Engineer: The target is an AraC effector-binding domain-containing protein from Corynebacterium, possibly just one domain of it. Our binder is an 80-residue minibinder.

Target sequence: MYLLNPPVTEPEILTVNEIPTVVAVFDNHPMNDMPAAFDQTYQVLFPTLGAKGIAPIGPGFALYTSEPTDTVSFEVGIPVSQPLEGDVSAANGIVLKNSVVPAGKIARISHIGSFDGLSQAWGSFVEALESAGHEIDMPCWEVYVTEPSPDMDPATLQTDLYVLLK

Starting binder: SLIEYVKENSDSPEGLKKILPIIMELMKEGDLKLVMELLIALFAQSDEIYKRFVEVMKENLTPEEYQEAKFIVYGAYEAP

The predicted pose of the binder on its target:
Amino acid sequence: MYLLNPPVTEPEILTVNEIPTVVAVFDNHPMNDMPAAFDQTYQVLFPTLGAKGIAPIGPGFALYTSEPTDTVSFEVGIPVSQPLEGDVSAANGIVLKNSVVPAGKIARISHIGSFDGLSQAWGSFVEALESAGHEIDMPCWEVYVTEPSPDMDPATLQTDLYVLLK
Amino acid sequence: SLIEYVKENSDSPEGLKKILPIIMELMKEGDLKLVMELLIALFAQSDEIYKRFVEVMKENLTPEEYQEAKFIVYGAYEAP
């Protein structure tokens, strides 16, 4: 599964297969409320998968389907060994659904550092790809290679960035 | 049963070292539902067993094996 490939410091181009996922979907969500979306999703994701005997097989991720403004549309989830048999409504209001990380031609790069650096990392990544003559499509996705931990040094976090290419 | 074996050998690093290759072989065979069942049963006993199992993984797996296994292991720990 290519989401587990080693980190790269320069853009890398791959052709990849689709990955089945379980996600919560957020439409036009406030940008200033993103941590709540992640927290609420992961609060119910692992218990739901465990109860159904479904294994997480890769890192947590966010997949963006719109350009961010004051709001953003995105999915928060994890790659899975098998799909849900139907949508699951959790007590906290999250609905878990089957989705995918799409197949196709992609570019990737690794960001090492705190989440505060992600906006600049995305900007530099997109700029490098456009300068190299690539046409960027939607969606794009962030992959949280380092597990969340209260004890984690943010400077050591690895977040891999992916874009679909035309 | 494998569930009884896992529970009976969970009290020591030596026991966890015997469990780890069983988990890795089941993962390689694609028997991920059984892996989840075994790991949920193992970690339900205590948080300390989870912490020790992660240390055993770091000490005995290649970096590539560790990256693959850590997500299902963490998922099983968080499932309850």

What is the site like?

Analyst: It spans a helical patch around target Y42, F46 and P47, a loop from G53 to P59, and another from E147 to D151. All structures and binding outcomes here are computer predictions, not measurements.

Engineer: The first variant mutates the binder with L32V, Y74Q and E78M. L32 touches target A55 and S81, while Y74 and E78 lie against target F46.

Analyst: It scores above the start and becomes the incumbent. The pose shifts: V32 meets target G53 and A55, Q74 reaches P148, and M78 covers Y42, F46 and P148. Methionine plausibly suits that nonpolar patch better than glutamate, though the mutations share the credit.

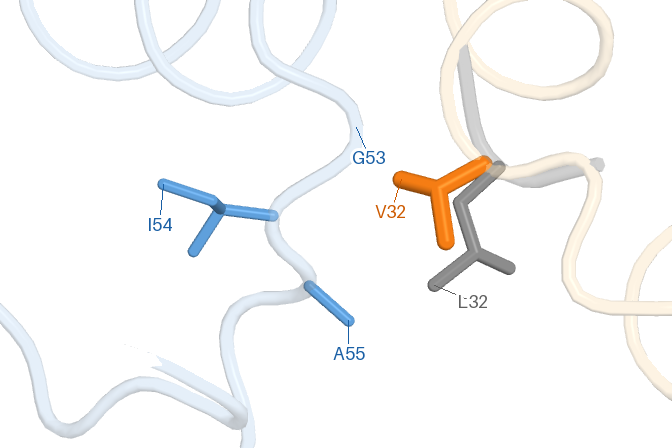
L32V beside target G53, I54 and A55, with the old binder overlaid on the new pose (old side chain gray, new orange, target blue). Throughout, dashed lines are the polar contacts of just the one model drawn; the discussion ignores those that don't recur across predictions.

Engineer: What about K51N, V54A and F71Y? K51 touches target P150 and pairs with D151, V54 grazes E147, and F71 nestles against L4 and P56 through P59.

Analyst: Predicted affinity decreases sharply. Y71 keeps the ring's contacts, but N51 loses its salt bridge, A54 has no steady partner, and binder K70 separates from target E147. Lost charge pairing may contribute.

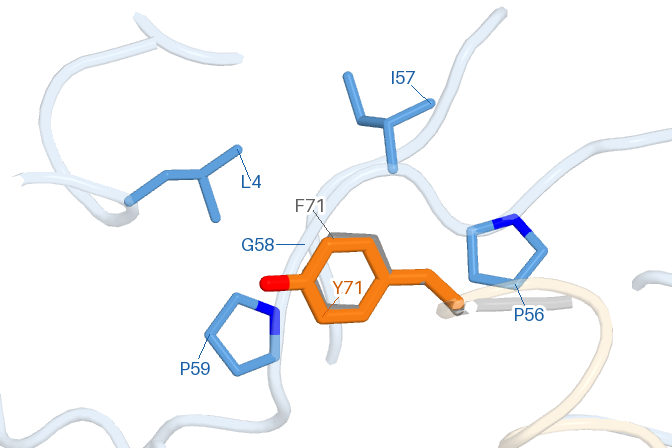
F71Y with target L4 and P56 through P59.

Engineer: And K58M, K70F and A79S? Both lysines form salt bridges with target E147, and A79 rests on target P47.

Analyst: This scores far below the incumbent, and the binder cannot be placed reliably. Removing both positive partners of the glutamate is a plausible cause.

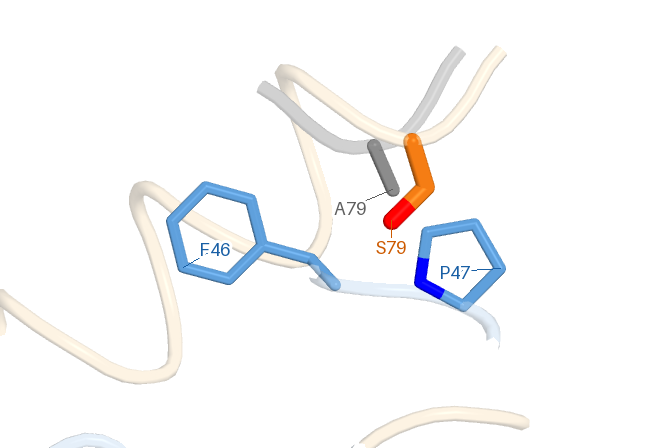
A79S with target F46 and P47.

Engineer: Take Y50E alone. The tyrosine hydrogen-bonds to the backbone of target P148.

Analyst: It is expected to hurt badly. E50 finds no lasting contact, the pose moves, and binder M36 leaves target F46 and G50. Glutamate probably lacks the reach and donor hydroxyl to anchor this loop.

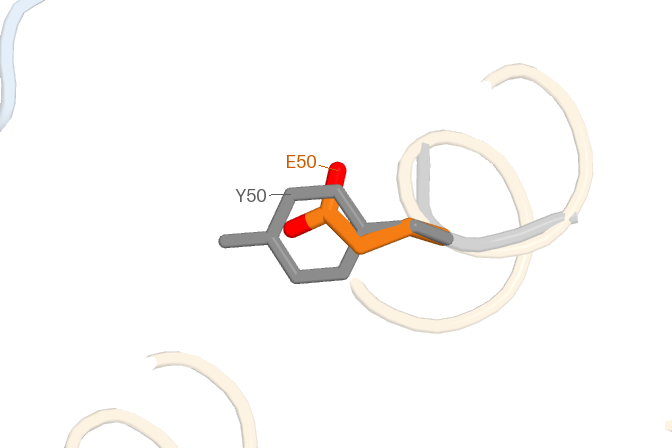
Y50E, with the old binder overlaid on the new pose and no target residue close enough to draw.

Engineer: Suppose we combine K70N and F71I, changing a partner of target E147 and the ring against L4 and P56 through P59.

Analyst: The variant falls far below the incumbent. N70 hydrogen-bonds to E147, but binder K58 loses its salt bridge there, and I71 misses L4 and P59. A branched side chain seems to cover less of this surface.

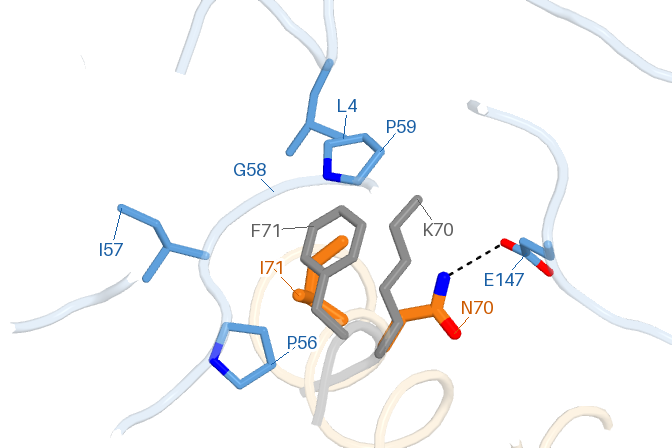
F71I and K70N with target L4, P56 through P59 and E147.

Engineer: How about M36F, F71K and Q74M? M36 touches target F46 and G50, F71 the P56 loop, and Q74 target P148.

Analyst: Predicted affinity drops steeply, with no dependable placement. A charge on the nonpolar surface under position 71 is a suspect, but the mutations cannot be separated.

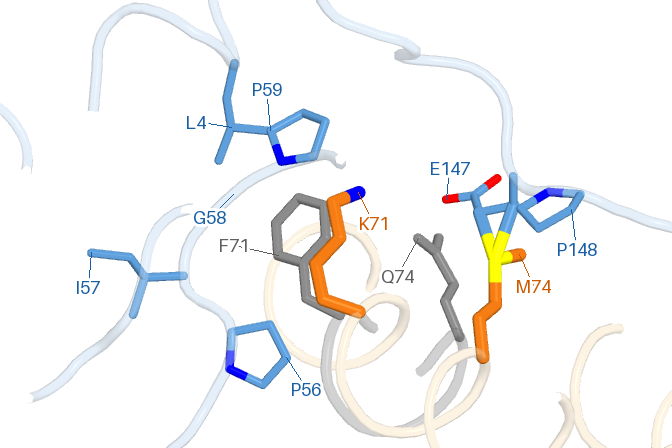
F71K and Q74M with target L4, P56 through P59, E147 and P148.

Engineer: Consider K51L, K70R and F71M. The lysines pair with target D151 and E147 respectively, and F71 covers L4 and the P56 loop.

Analyst: They are expected to hurt considerably. L51 keeps only P150, R70 merely brushes E147 and nearby residues, and M71 lets go of L4 and P56. Positive charge alone apparently does not secure the pairing at 70.

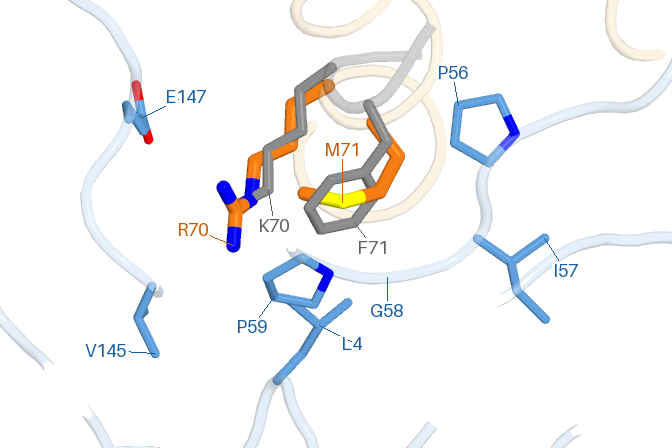
F71M and K70R with target L4, P56 through P59, V145 and E147.

Engineer: What of Y77K with M78L? Y77 leans on target P148, and M78 spans Y42, F46 and P148.

Analyst: That scores far below the incumbent. K77 has no steady contact and L78 retains only F46. Binder Y50 and K51 also lose their bonds to target P148 and D151, suggesting the hold on that whole loop loosens.

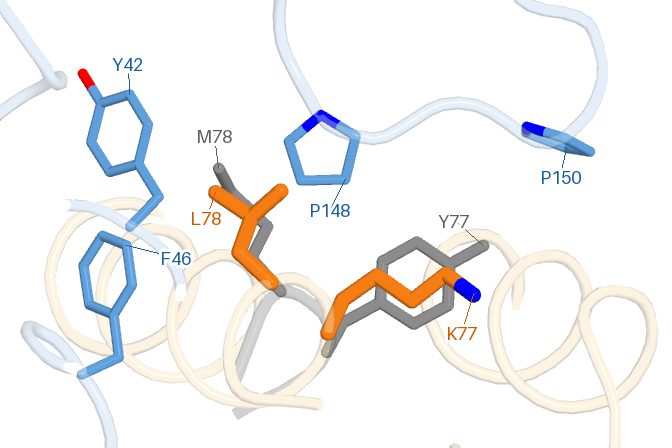
M78L and Y77K with target Y42, F46, P148 and P150.

Engineer: Next come K51R, K58E and A79I, at residues touching target P150 and D151, E147, and P47 respectively.

Analyst: Predicted affinity decreases. R51 preserves the D151 bridge and I79 adds F46, but E58 sits near E147 and binder K70 loses its bridge. Repulsion between the glutamates may outweigh the added packing.

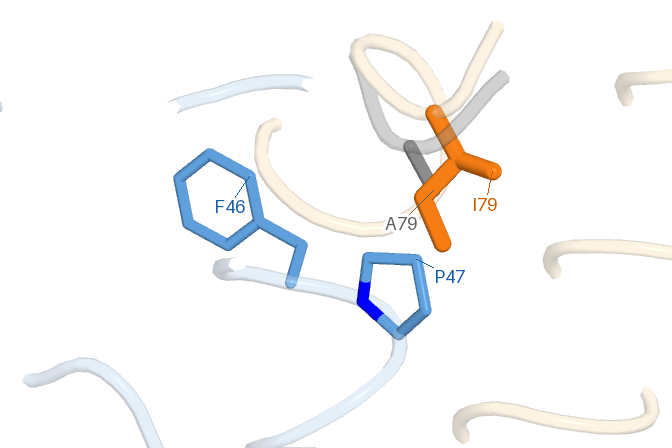
A79I with target F46 and P47.

Engineer: And M36L, Y50F and K51Y? M36 contacts target F46 and G50, Y50 bonds to the P148 backbone, and K51 pairs with D151.

Analyst: The variant lands far below the incumbent. L36 keeps only G50, F50 touches P148 without a hydrogen bond, and Y51 lies on S149 and P150 without a salt bridge. Nonpolar contact seems a poor substitute for those bonds.

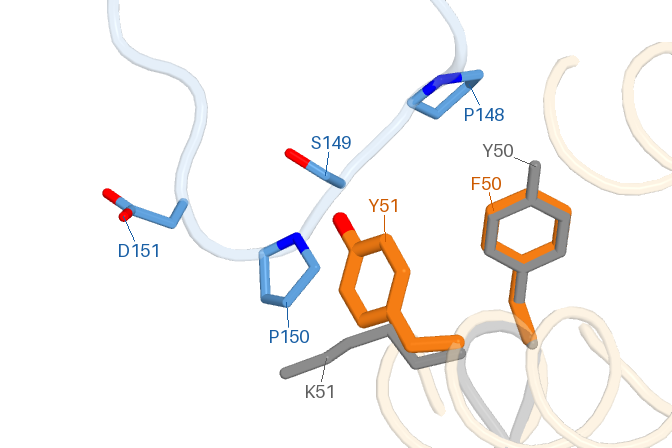
K51Y and Y50F with target P148, S149, P150 and D151.

Engineer: Take D47E, K58E and A79M, where the current residues meet target P150, E147 and P47 respectively.

Analyst: A large decrease in affinity is predicted. E47 and M79 keep their prolines, while binder I72 loses target A55. E58 again brings negative charge to E147, a likely liability.

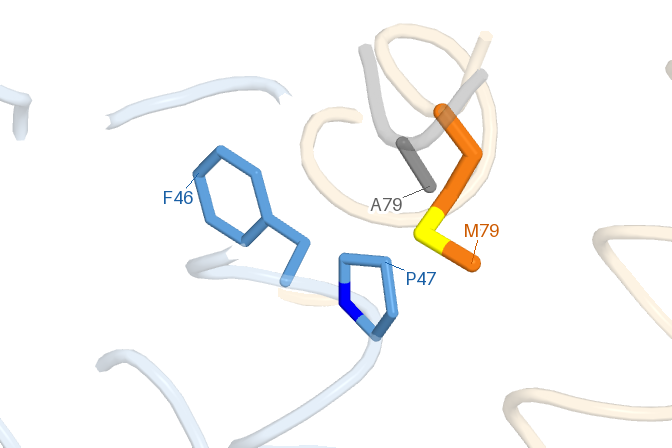
A79M with target F46 and P47.

Engineer: What happens with Y66H, I72R and A79F? Y66 hydrogen-bonds to target E147, I72 touches A55 and P56, and A79 touches P47.

Analyst: They are expected to hurt greatly, and the binder's position becomes uncertain. Arginine may suit that nonpolar spot poorly, but no trustworthy contacts are available to assign blame.

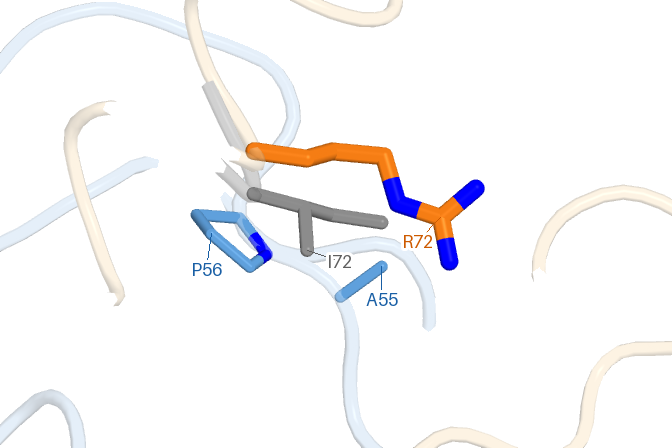
I72R with target A55 and P56, the variant overlaid on the earlier design's pose.

Engineer: Then I19V with M36F? I19 has no steady target contact, while M36 touches target F46 and G50.

Analyst: Predicted affinity increases, and both mutations enter the incumbent. V19 stays off the interface, F36 lies against G50 and P56, and binder A79 gains target F46. The ring may fill the space beside the glycine, though V19 could contribute indirectly.

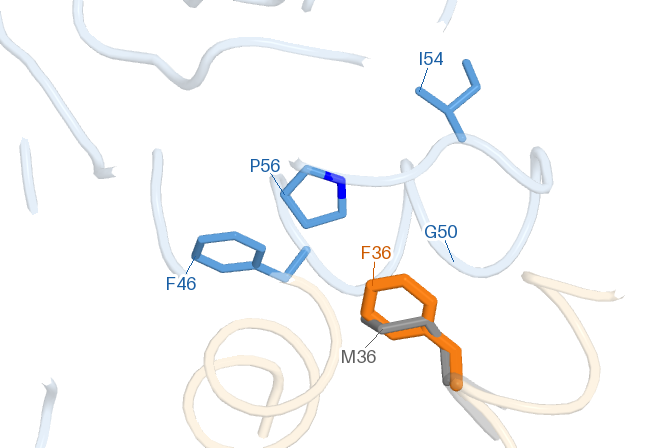
M36F with target F46, G50, I54 and P56.

Engineer: What does F36V do by itself, replacing that ring on target G50 and P56?

Analyst: It scores far below the new incumbent. V36 reaches G50 but not P56, which suggests that size and reach matter here.

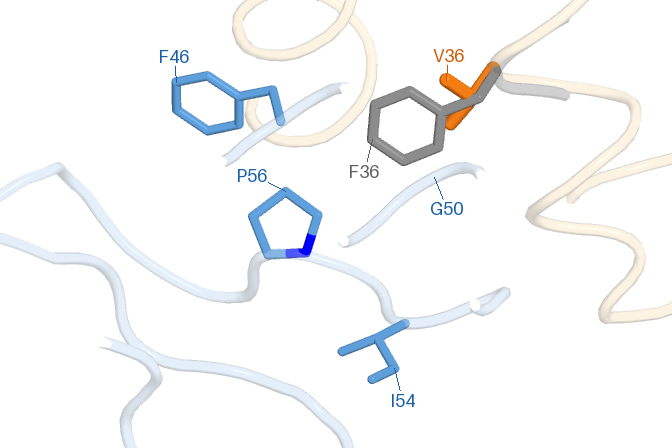
F36V with target F46, G50, I54 and P56.

Engineer: Consider F71M with A79D. F71 covers target L4 and P56 through P59, and A79 touches F46 and P47.

Analyst: Predicted affinity falls a long way. M71 loses L4, D79 loses F46, and binder K70 no longer pairs with target E147. Both thinner packing and a carboxylate beside a nonpolar patch could be responsible.

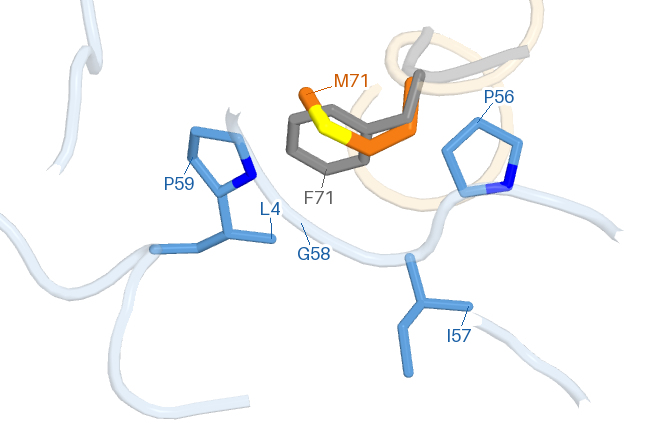
F71M with target L4 and P56 through P59.

Engineer: And Y77R alone? The tyrosine now only skims target P148 and P150.

Analyst: It is expected to hurt. R77 just grazes E147, while binder D47, Y50 and K58 lose their interactions with target P150, P148 and E147 respectively. The tyrosine may help position those other side chains.

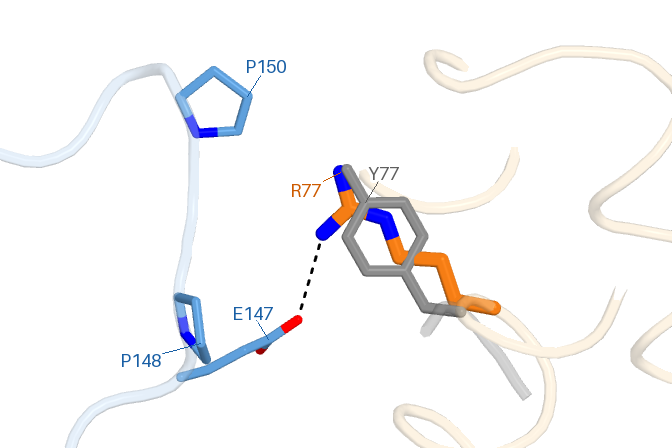
Y77R with target E147, P148 and P150.

Engineer: How about P80R? This terminal proline has no steady target contact.

Analyst: It scores above the incumbent and is carried forward. R80 has no steady partner either, so the contacts do not explain the gain.

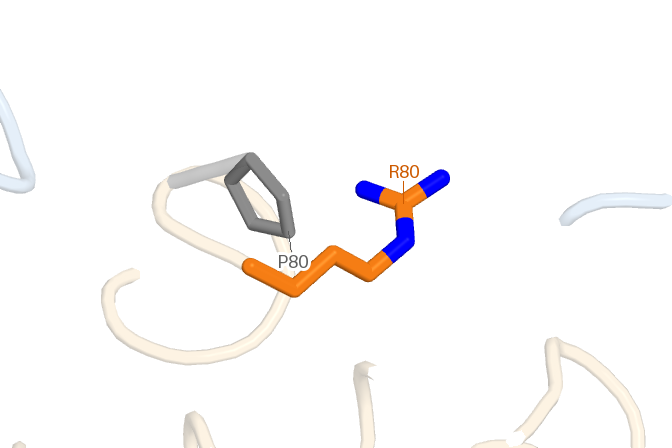
P80R, with no target residue close enough to draw.

Engineer: What about D47M, F71Y and Q74M? D47 touches target P150, F71 touches L4 and P56 through P59, and Q74 touches P148.

Analyst: Predicted affinity decreases. The new side chains keep those contacts and M74 adds F46, but binder Y50 loses its hydrogen bond, and K51 and Y66 pack less against target P150 and E147. A looser grip on that loop may be the cost.

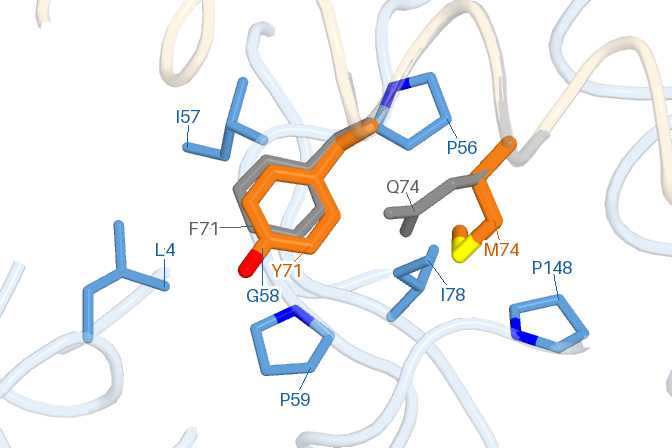
F71Y and Q74M with target L4, P56 through P59, I78 and P148.

Engineer: Which design is best overall?

Analyst: The one carrying I19V, L32V, M36F, Y74Q, E78M and P80R. It scores far above the start, with a confidently predicted interface.

Its sequence: SLIEYVKENSDSPEGLKKVLPIIMELMKEGDVKLVFELLIALFAQSDEIYKRFVEVMKENLTPEEYQEAKFIVQGAYMAR

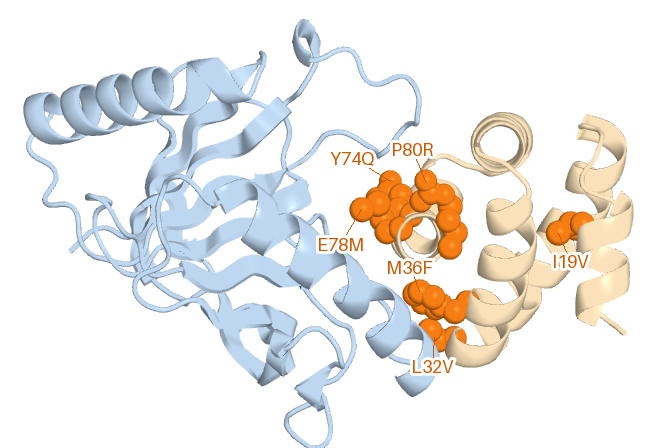
The final complex, target pale blue and binder pale orange, with side chains that differ from the start as orange spheres.

Engineer: So what does this target want from a binder?

Analyst: The predictions favor nonpolar coverage of the helical patch and neighboring loop. Binder F36 lies on target G50 and P56, V32 and I72 on A55, and M78 and A79 on F46. Binder F71 covers target L4 and P56 through P59; every variant replacing it scores lower, although none changes it alone.

The acidic loop appears to want well-placed polar partners: binder K58, K70 and Y66 for target E147, K51 for D151, and Y50 for the P148 backbone. Binder D47 and Q74 rest on its prolines, with Y77 apparently in support.

The predictions argue against shrinking binder position 36 to valine or replacing Y50 with glutamate or Y77 with arginine. Less certainly, since these mutations come in groups, they disfavor negative charge at 58 and charged side chains at 71, 72 or 79.